Recognizing a surface made largely of loops means satisfying exposed backbone groups as well as a mixture of charged and nonpolar side chains. Such a site, on a bacterial ferrous iron transporter FeoA-like domain-containing protein, was the target for a nanobody. All structures and outcomes here were computed rather than measured, with each swap judged from a predicted interface.

Target sequence: MTNLSEIPVGIHARVVEIGGERSFRRRLMEMGLLPGTIIRVIRHARVGGLVQLEVRGCHLSLRHSEARALTLQPA

Starting nanobody: QVQLQESGGGLVQPGGSLRLSCAASGFTFSEYPMYWVRQAPEKGLEWVSTISAGGDTTYYKESVKGRFTVSRDNAKNTLYLQMNSLKPEDAAQYYCATNGYDDEGEKQLYRGQGTQVTVSS

A model of the two together, with the target as the first chain:
Amino acid sequence: MTNLSEIPVGIHARVVEIGGERSFRRRLMEMGLLPGTIIRVIRHARVGGLVQLEVRGCHLSLRHSEARALTLQPA
Amino acid sequence: QVQLQESGGGLVQPGGSLRLSCAASGFTFSEYPMYWVRQAPEKGLEWVSTISAGGDTTYYKESVKGRFTVSRDNAKNTLYLQMNSLKPEDAAQYYCATNGYDDEGEKQLYRGQGTQVTVSS
Repeated sequence: MTNLSEIPVGIHARVVEIGGERSFRRRLMEMGLLPGTIIRVIRHARVGGLVQLEVRGCHLSLRHSEARALTLQPA
Repeated sequence: QVQLQESGGGLVQPGGSLRLSCAASGFTFSEYPMYWVRQAPEKGLEWVSTISAGGDTTYYKESVKGRFTVSRDNAKNTLYLQMNSLKPEDAAQYYCATNGYDDEGEKQLYRGQGTQVTVSS
């Protein structure tokens, strides 16, 4: 449906698809970020290029370029 | 400072309609996407709808597609939600919201105090 920058902060969203390079996708999947996974945006800094997500009670930090690879659907 | 004030809630019968309004001030309304979110008792905030800054792109939670219509009037700094064919499961406190940056540069969800929508026969 949309990318991570268009998700209301603090609202749950479902991962629809993970794009990007194979090694990036594998790393995220190994941390448990899979299609169907519920995430929540915790922090989204304007400067510095980092986005912090909550995934199953754990925090994951992504660069904005990495976050753009996530296709999300608000849940 | 961001200020959002919702209105238009009330009590309706199943199948009824309501039109919610949200008055915005303290920021350049036309530059920001806007959201409708809702919260039922003992539930978390649930996304309902998104409208782009220019108003030309809209998104809806699947369960409200075809029944709800989000719109905005950037000249009046006002966001609207037309809710038709209301169901008991739509009963909630409805908030308009936007992402904005706080003094520390962190994106936050800003919302008003909400307006109550009650659906009962």

Residues are numbered sequentially along each chain, not by an antibody scheme. In the starting model, the binder's CDR3 loop met two target segments, Ile7 to Val9 and Arg43 to Arg46, while CDR1, CDR2 and the framework supplied further contacts.

## Design 1: E106D

The CDR3 swap E106D underperformed the starting nanobody in silico and was dropped. Binder Glu106 had formed a salt bridge with target Arg43 and rested against Ala45, whereas the variant could not be placed reliably. Aspartate keeps the charge but is one methylene shorter, so reach may have mattered.

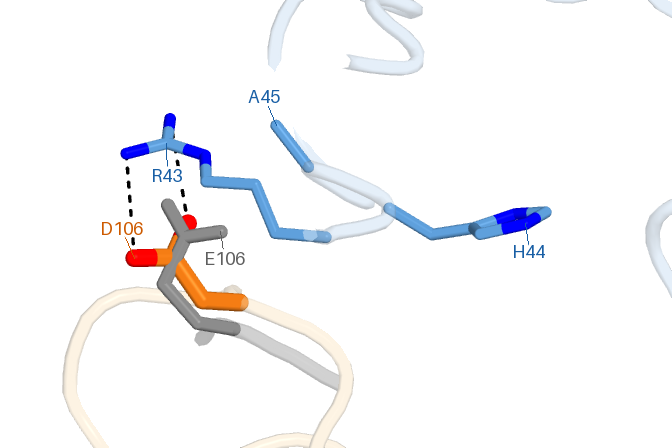
E106D, with the old side chain in gray, the new one in orange, and target Arg43, His44 and Ala45 in blue. Each close-up shows one of several predicted models, with close polar atoms joined by dashes; some don't hold up in repeat predictions, and the text doesn't count them.

## Design 2: K107L

Computed binding went up with K107L, which became the current lead. Leucine gave up lysine's side-chain hydrogen bond to target His44 but kept the backbone bond to that residue and the packing against Val9 and His44. Elsewhere, binder Asn99 gained a hydrogen bond to the target's Ser5 backbone, and binder Tyr59 lost its packing with target Met1. Lysine's hydrocarbon stem had probably been more useful than its charge.

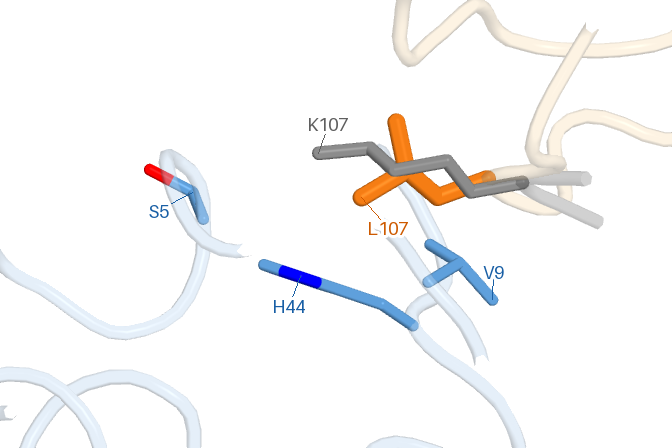
K107L beside target Ser5, Val9 and His44.

## Design 3: N99D

The calculation strongly disfavored N99D. Binder Asn99 had hydrogen-bonded to the target backbone at Ser5, Ile7 and Val9 while touching Pro8, and no dependable complex emerged with aspartate. Although similar in size, a carboxylate cannot donate hydrogen bonds as an amide can, which likely explained the loss.

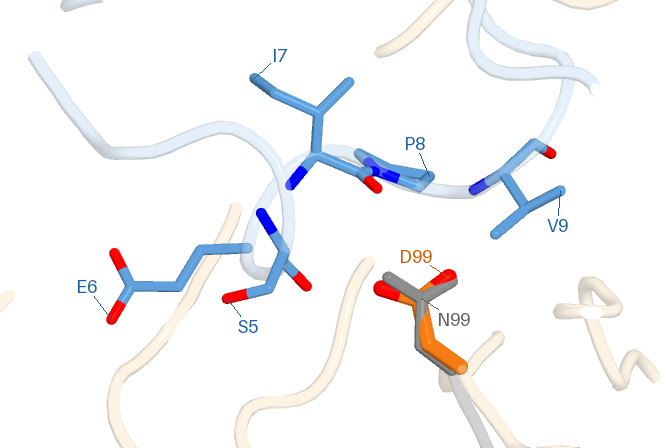
N99D laid onto the earlier pose, beside target Ser5 through Val9.

## Design 4: N99E

N99E also fell far below the current lead in silico, with no convincing placement. A longer acid did not replace the amide, consistent with a need for a neutral donor against the target backbone. The binder kept Asn99.

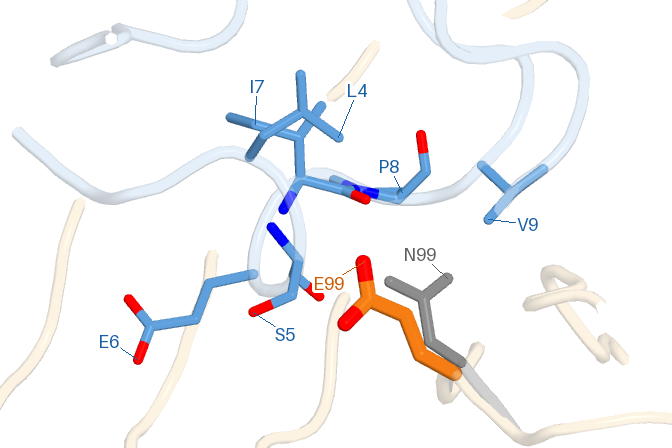
N99E superimposed on the earlier pose, beside target Leu4 through Val9.

## Design 5: E106Y

E106Y outperformed the current lead in silico and was carried forward. Tyrosine exchanged the salt bridge with target Arg43 for a hydrogen bond, and lay against Arg43 as well as Ala45. A negative charge was thus dispensable in the model, perhaps because arginine also offers a broad surface for packing.

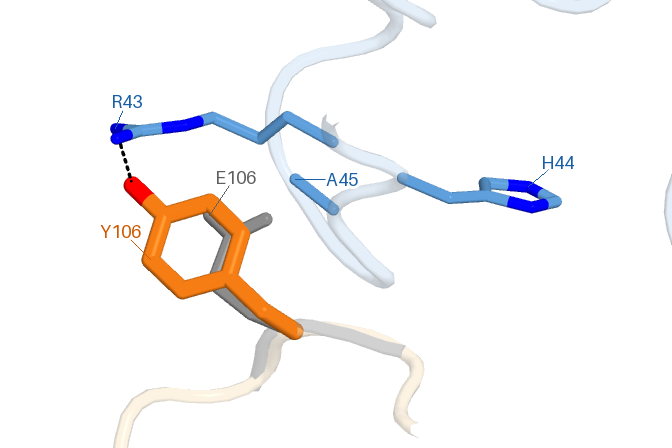
E106Y beside target Arg43, His44 and Ala45.

## Design 6: G105E/L109W

With G105E/L109W, computed binding dropped sharply, and both swaps were discarded. Binder Gly105 had made a backbone hydrogen bond with target Arg46, and binder Leu109 had covered target Pro8 and Val9. The variant's position was uncertain. Losing glycine's flexibility or adding tryptophan's bulk could each have disturbed the loop.

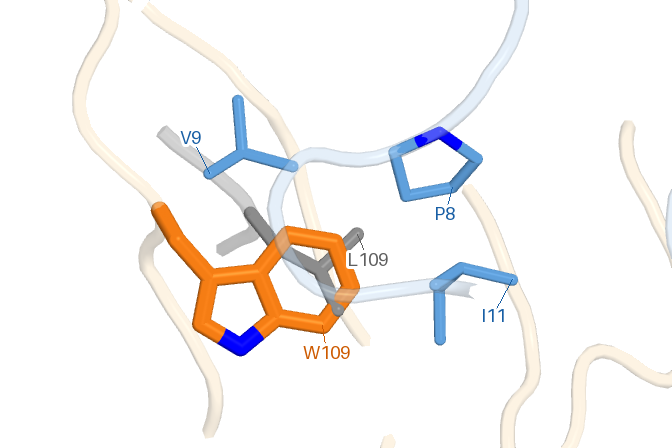
L109W near target Pro8, Val9 and Ile11.

## Design 7: P33T/Y106I

The calculation favored P33T/Y106I, making it the current lead. In CDR1, Pro33 had made no consistent contact, whereas Thr33 hydrogen-bonded to target Glu6. Binder Ile106 lost tyrosine's hydrogen bond but still leaned on target Arg43 and Ala45. Nonpolar contact appeared sufficient there, although the gain could not be assigned to either swap alone.

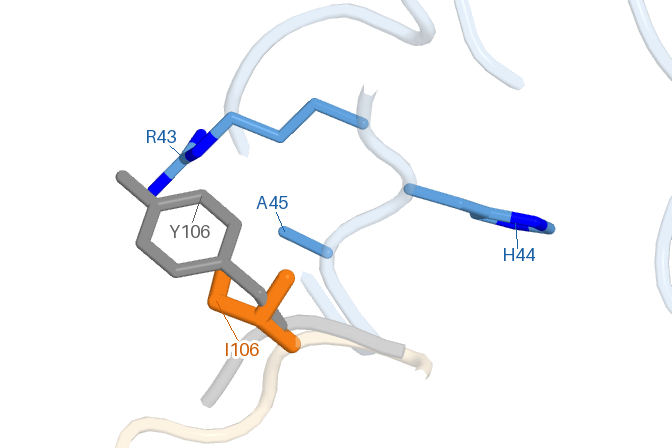
Y106I beside target Arg43, His44 and Ala45.

## Design 8: G100A/I106V

G100A/I106V left computed binding about level and was not adopted. Binder position 100 had no persistent target contact as either glycine or alanine. The smaller Val106 still met target Arg43 but no longer reached Ala45, a loss that carried no evident cost in this pairing.

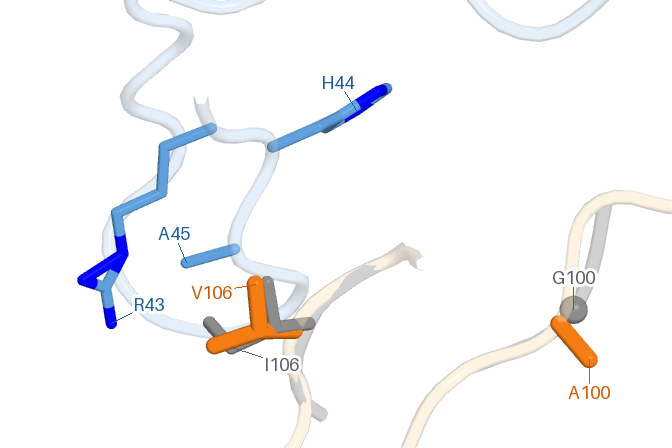
G100A/I106V with target Arg43, His44 and Ala45.

## Design 9: Y59F/L109I

Y59F/L109I underperformed in silico and was set aside. In the current lead, CDR2 residue Tyr59 hydrogen-bonded to the backbone of target Met1, but phenylalanine, lacking the hydroxyl, only grazed that residue. Binder Ile109 likewise kept little of leucine's contact with target Pro8 and Val9. Either of these conservative swaps might have caused the decline.

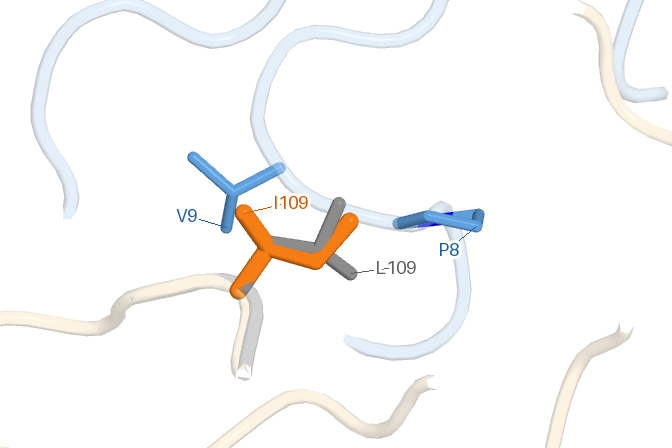
L109I beside target Pro8 and Val9.

## Design 10: Y35T

The calculation was essentially indifferent to Y35T, so the current lead kept its CDR1 tyrosine. Threonine lost the hydrogen bond to the target's Glu6 backbone but stayed against Pro8, and binder Leu107 picked up contact with target Ser5. That hydrogen bond seemed expendable in this setting.

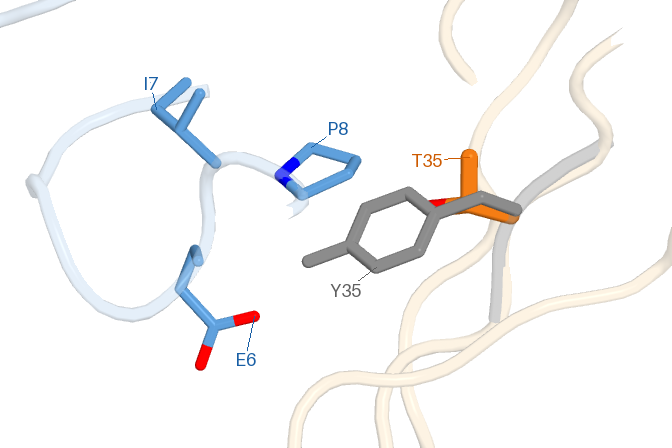
Y35T near target Glu6, Ile7 and Pro8.

## Design 11: T33L/G100A

Computed binding rose with T33L/G100A, and both swaps entered the current lead. Binder Leu33 packed against target Glu6 in place of threonine's hydrogen bond. The binder also gained contacts from framework Val37 to target Ile11 and from Leu107 to target Ser5. Binder Ala100 made no lasting contact, but it might have restrained CDR3, so leucine could not take sole credit.

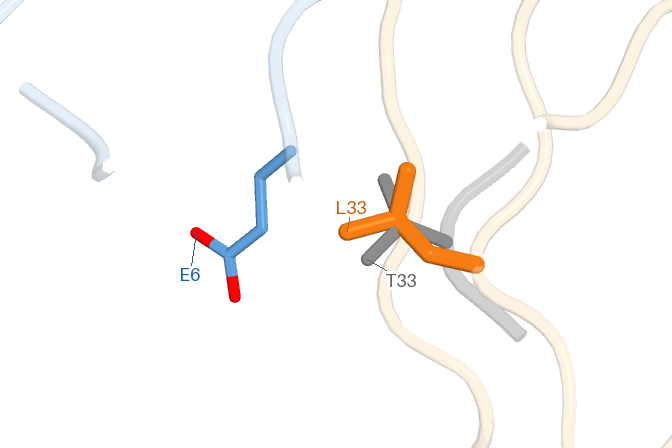
T33L beside target Glu6.

## Design 12: L107I/L109G

L107I/L109G was heavily disfavored by the calculation and rejected. The two binder leucines had together covered target Ser5, Pro8, Val9 and His44, and without them the model found no reliable arrangement. Moving a branch at one position and deleting the side chain at the other plausibly broke up this packing.

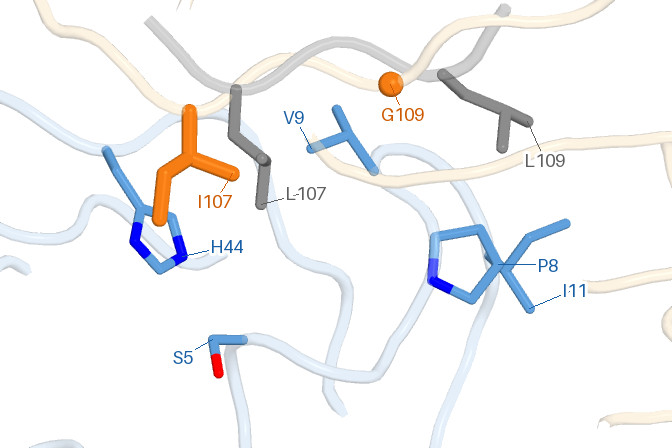
L107I/L109G with target Ser5, Pro8, Val9, Ile11 and His44.

## Design 13: Y35N/N99L

Y35N/N99L underperformed by a wide margin in silico and was not kept. The complex was too uncertain to assign contacts. Binder Leu99 could not have reproduced the amide's bonds to the target backbone, and Asn35 offered less surface than tyrosine to target Glu6 and Pro8. Earlier results made the loss of binder Asn99 a likely contributor, without excluding the other swap.

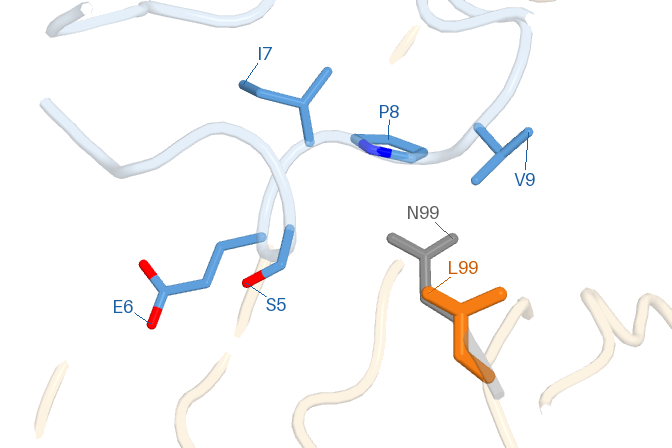
N99L laid onto the earlier pose, beside target Ser5 through Val9.

## Design 14: L107P/Q108Y

Computed binding fell steeply with L107P/Q108Y, leaving the current lead unchanged. Binder Leu107 had paired its backbone with target His44, while binder Gln108 had only brushed target Val9. No trustworthy placement remained. Proline lacks a backbone NH and may have disrupted that pairing, though the tyrosine's effect was not separated.

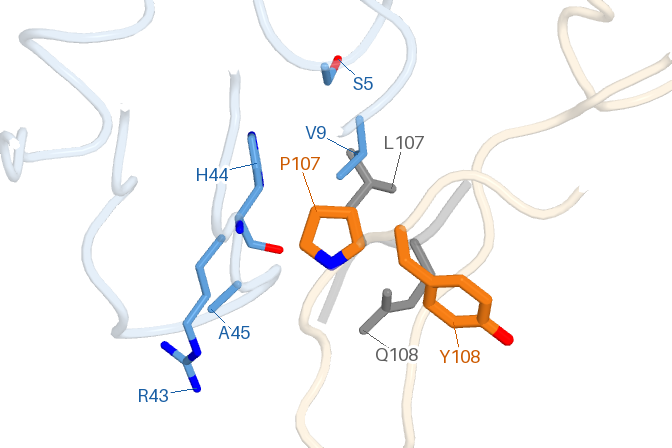
L107P/Q108Y overlaid on the earlier pose, with target Ser5, Val9 and Arg43 through Ala45.

## Design 15: L107G/L109A

The calculation strongly disfavored L107G/L109A, which was also discarded. The binder's orientation became unclear, presumably because glycine and alanine were too small to replace the leucines around target Pro8, Val9 and His44.

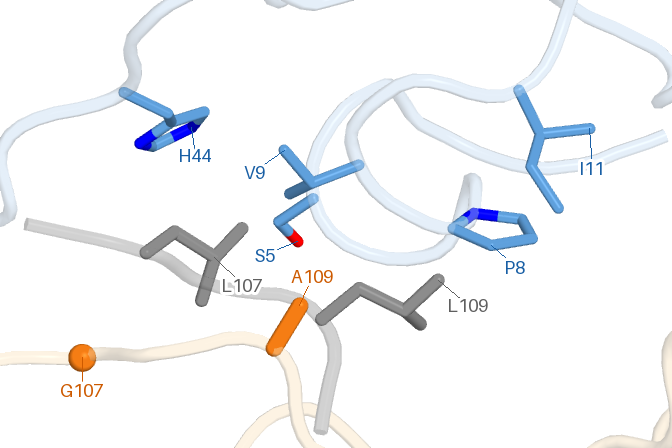
L107G/L109A laid onto the earlier pose, with target Ser5, Pro8, Val9, Ile11 and His44.

## Design 16: Y35L

Y35L greatly underperformed the current lead in silico, and tyrosine stayed. Binder Tyr35 had bonded to the target's Glu6 backbone and lain against Glu6 and Pro8, whereas leucine gave no well-defined complex. Contacts alone did not explain so large a loss, since threonine had been tolerated without that bond, albeit in an earlier lead.

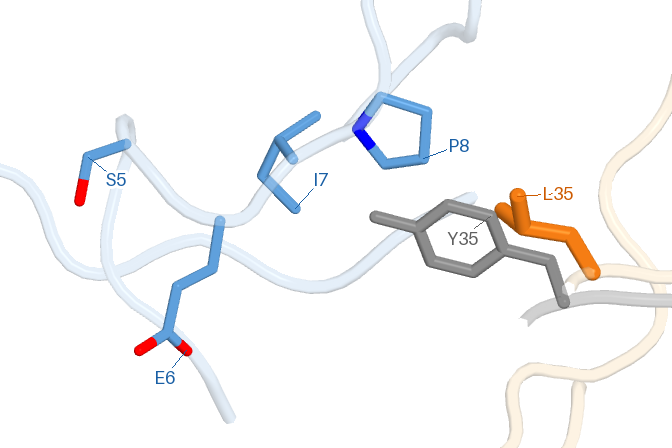
Y35L near target Ser5 through Pro8.

## Design 17: L33V/L107I

L33V/L107I sent computed binding far down and was rejected. Binder Val33 lost steady contact with target Glu6. Binder Ile107 kept the backbone bond and packing with target His44 but lost Ser5 and Val9, and binder Asn99 lost its bond to target Ser5. Both replacements branch closer to the backbone than leucine, which may have limited their reach.

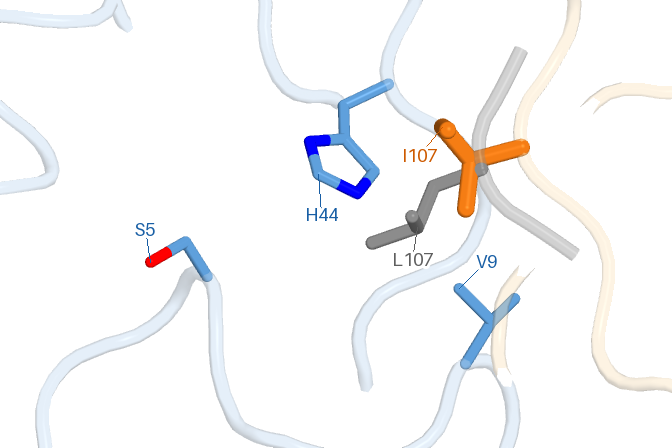
L107I beside target Ser5, Val9 and His44.

## What the predictions favored

The best nanobody was design 11, which carried P33L/G100A/E106I/K107L and far outperformed the start in silico. Its interface was predicted with moderate confidence.

Final sequence: QVQLQESGGGLVQPGGSLRLSCAASGFTFSEYLMYWVRQAPEKGLEWVSTISAGGDTTYYKESVKGRFTVSRDNAKNTLYLQMNSLKPEDAAQYYCATNAYDDEGILQLYRGQGTQVTVSS

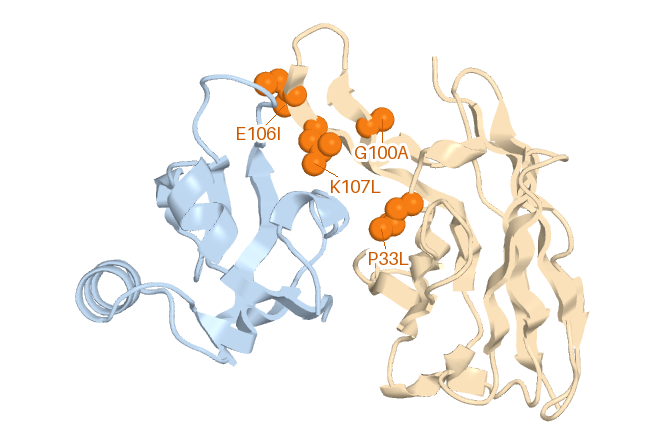
The whole final complex, with the target in pale blue, the binder in pale orange and side chains that differ from the start as orange spheres.

The predictions favored a binder that hydrogen-bonded to the target's backbone and surrounded those bonds with nonpolar packing. The amide of binder Asn99 engaged target Ser5, Ile7 and Val9, while the binder backbone at Gly105 and Leu107 paired with target Arg46 and His44, respectively. Leucine was preferred at binder positions 107 and 109, around target Val9, and position 106 suited an uncharged side chain able to lie against target Arg43. Binder Leu33 and Tyr35 covered target Glu6, with further support from binder Val37 and Leu45 on target Ile11, Trp47 on target Pro74, and Tyr101 on target Arg46.

The calculations argued against an acid at binder position 99, aspartate at 106 and leucine at 35. They also disfavored every design that replaced Leu107 or Leu109, even with isoleucine, although those swaps were only tested alongside a second change.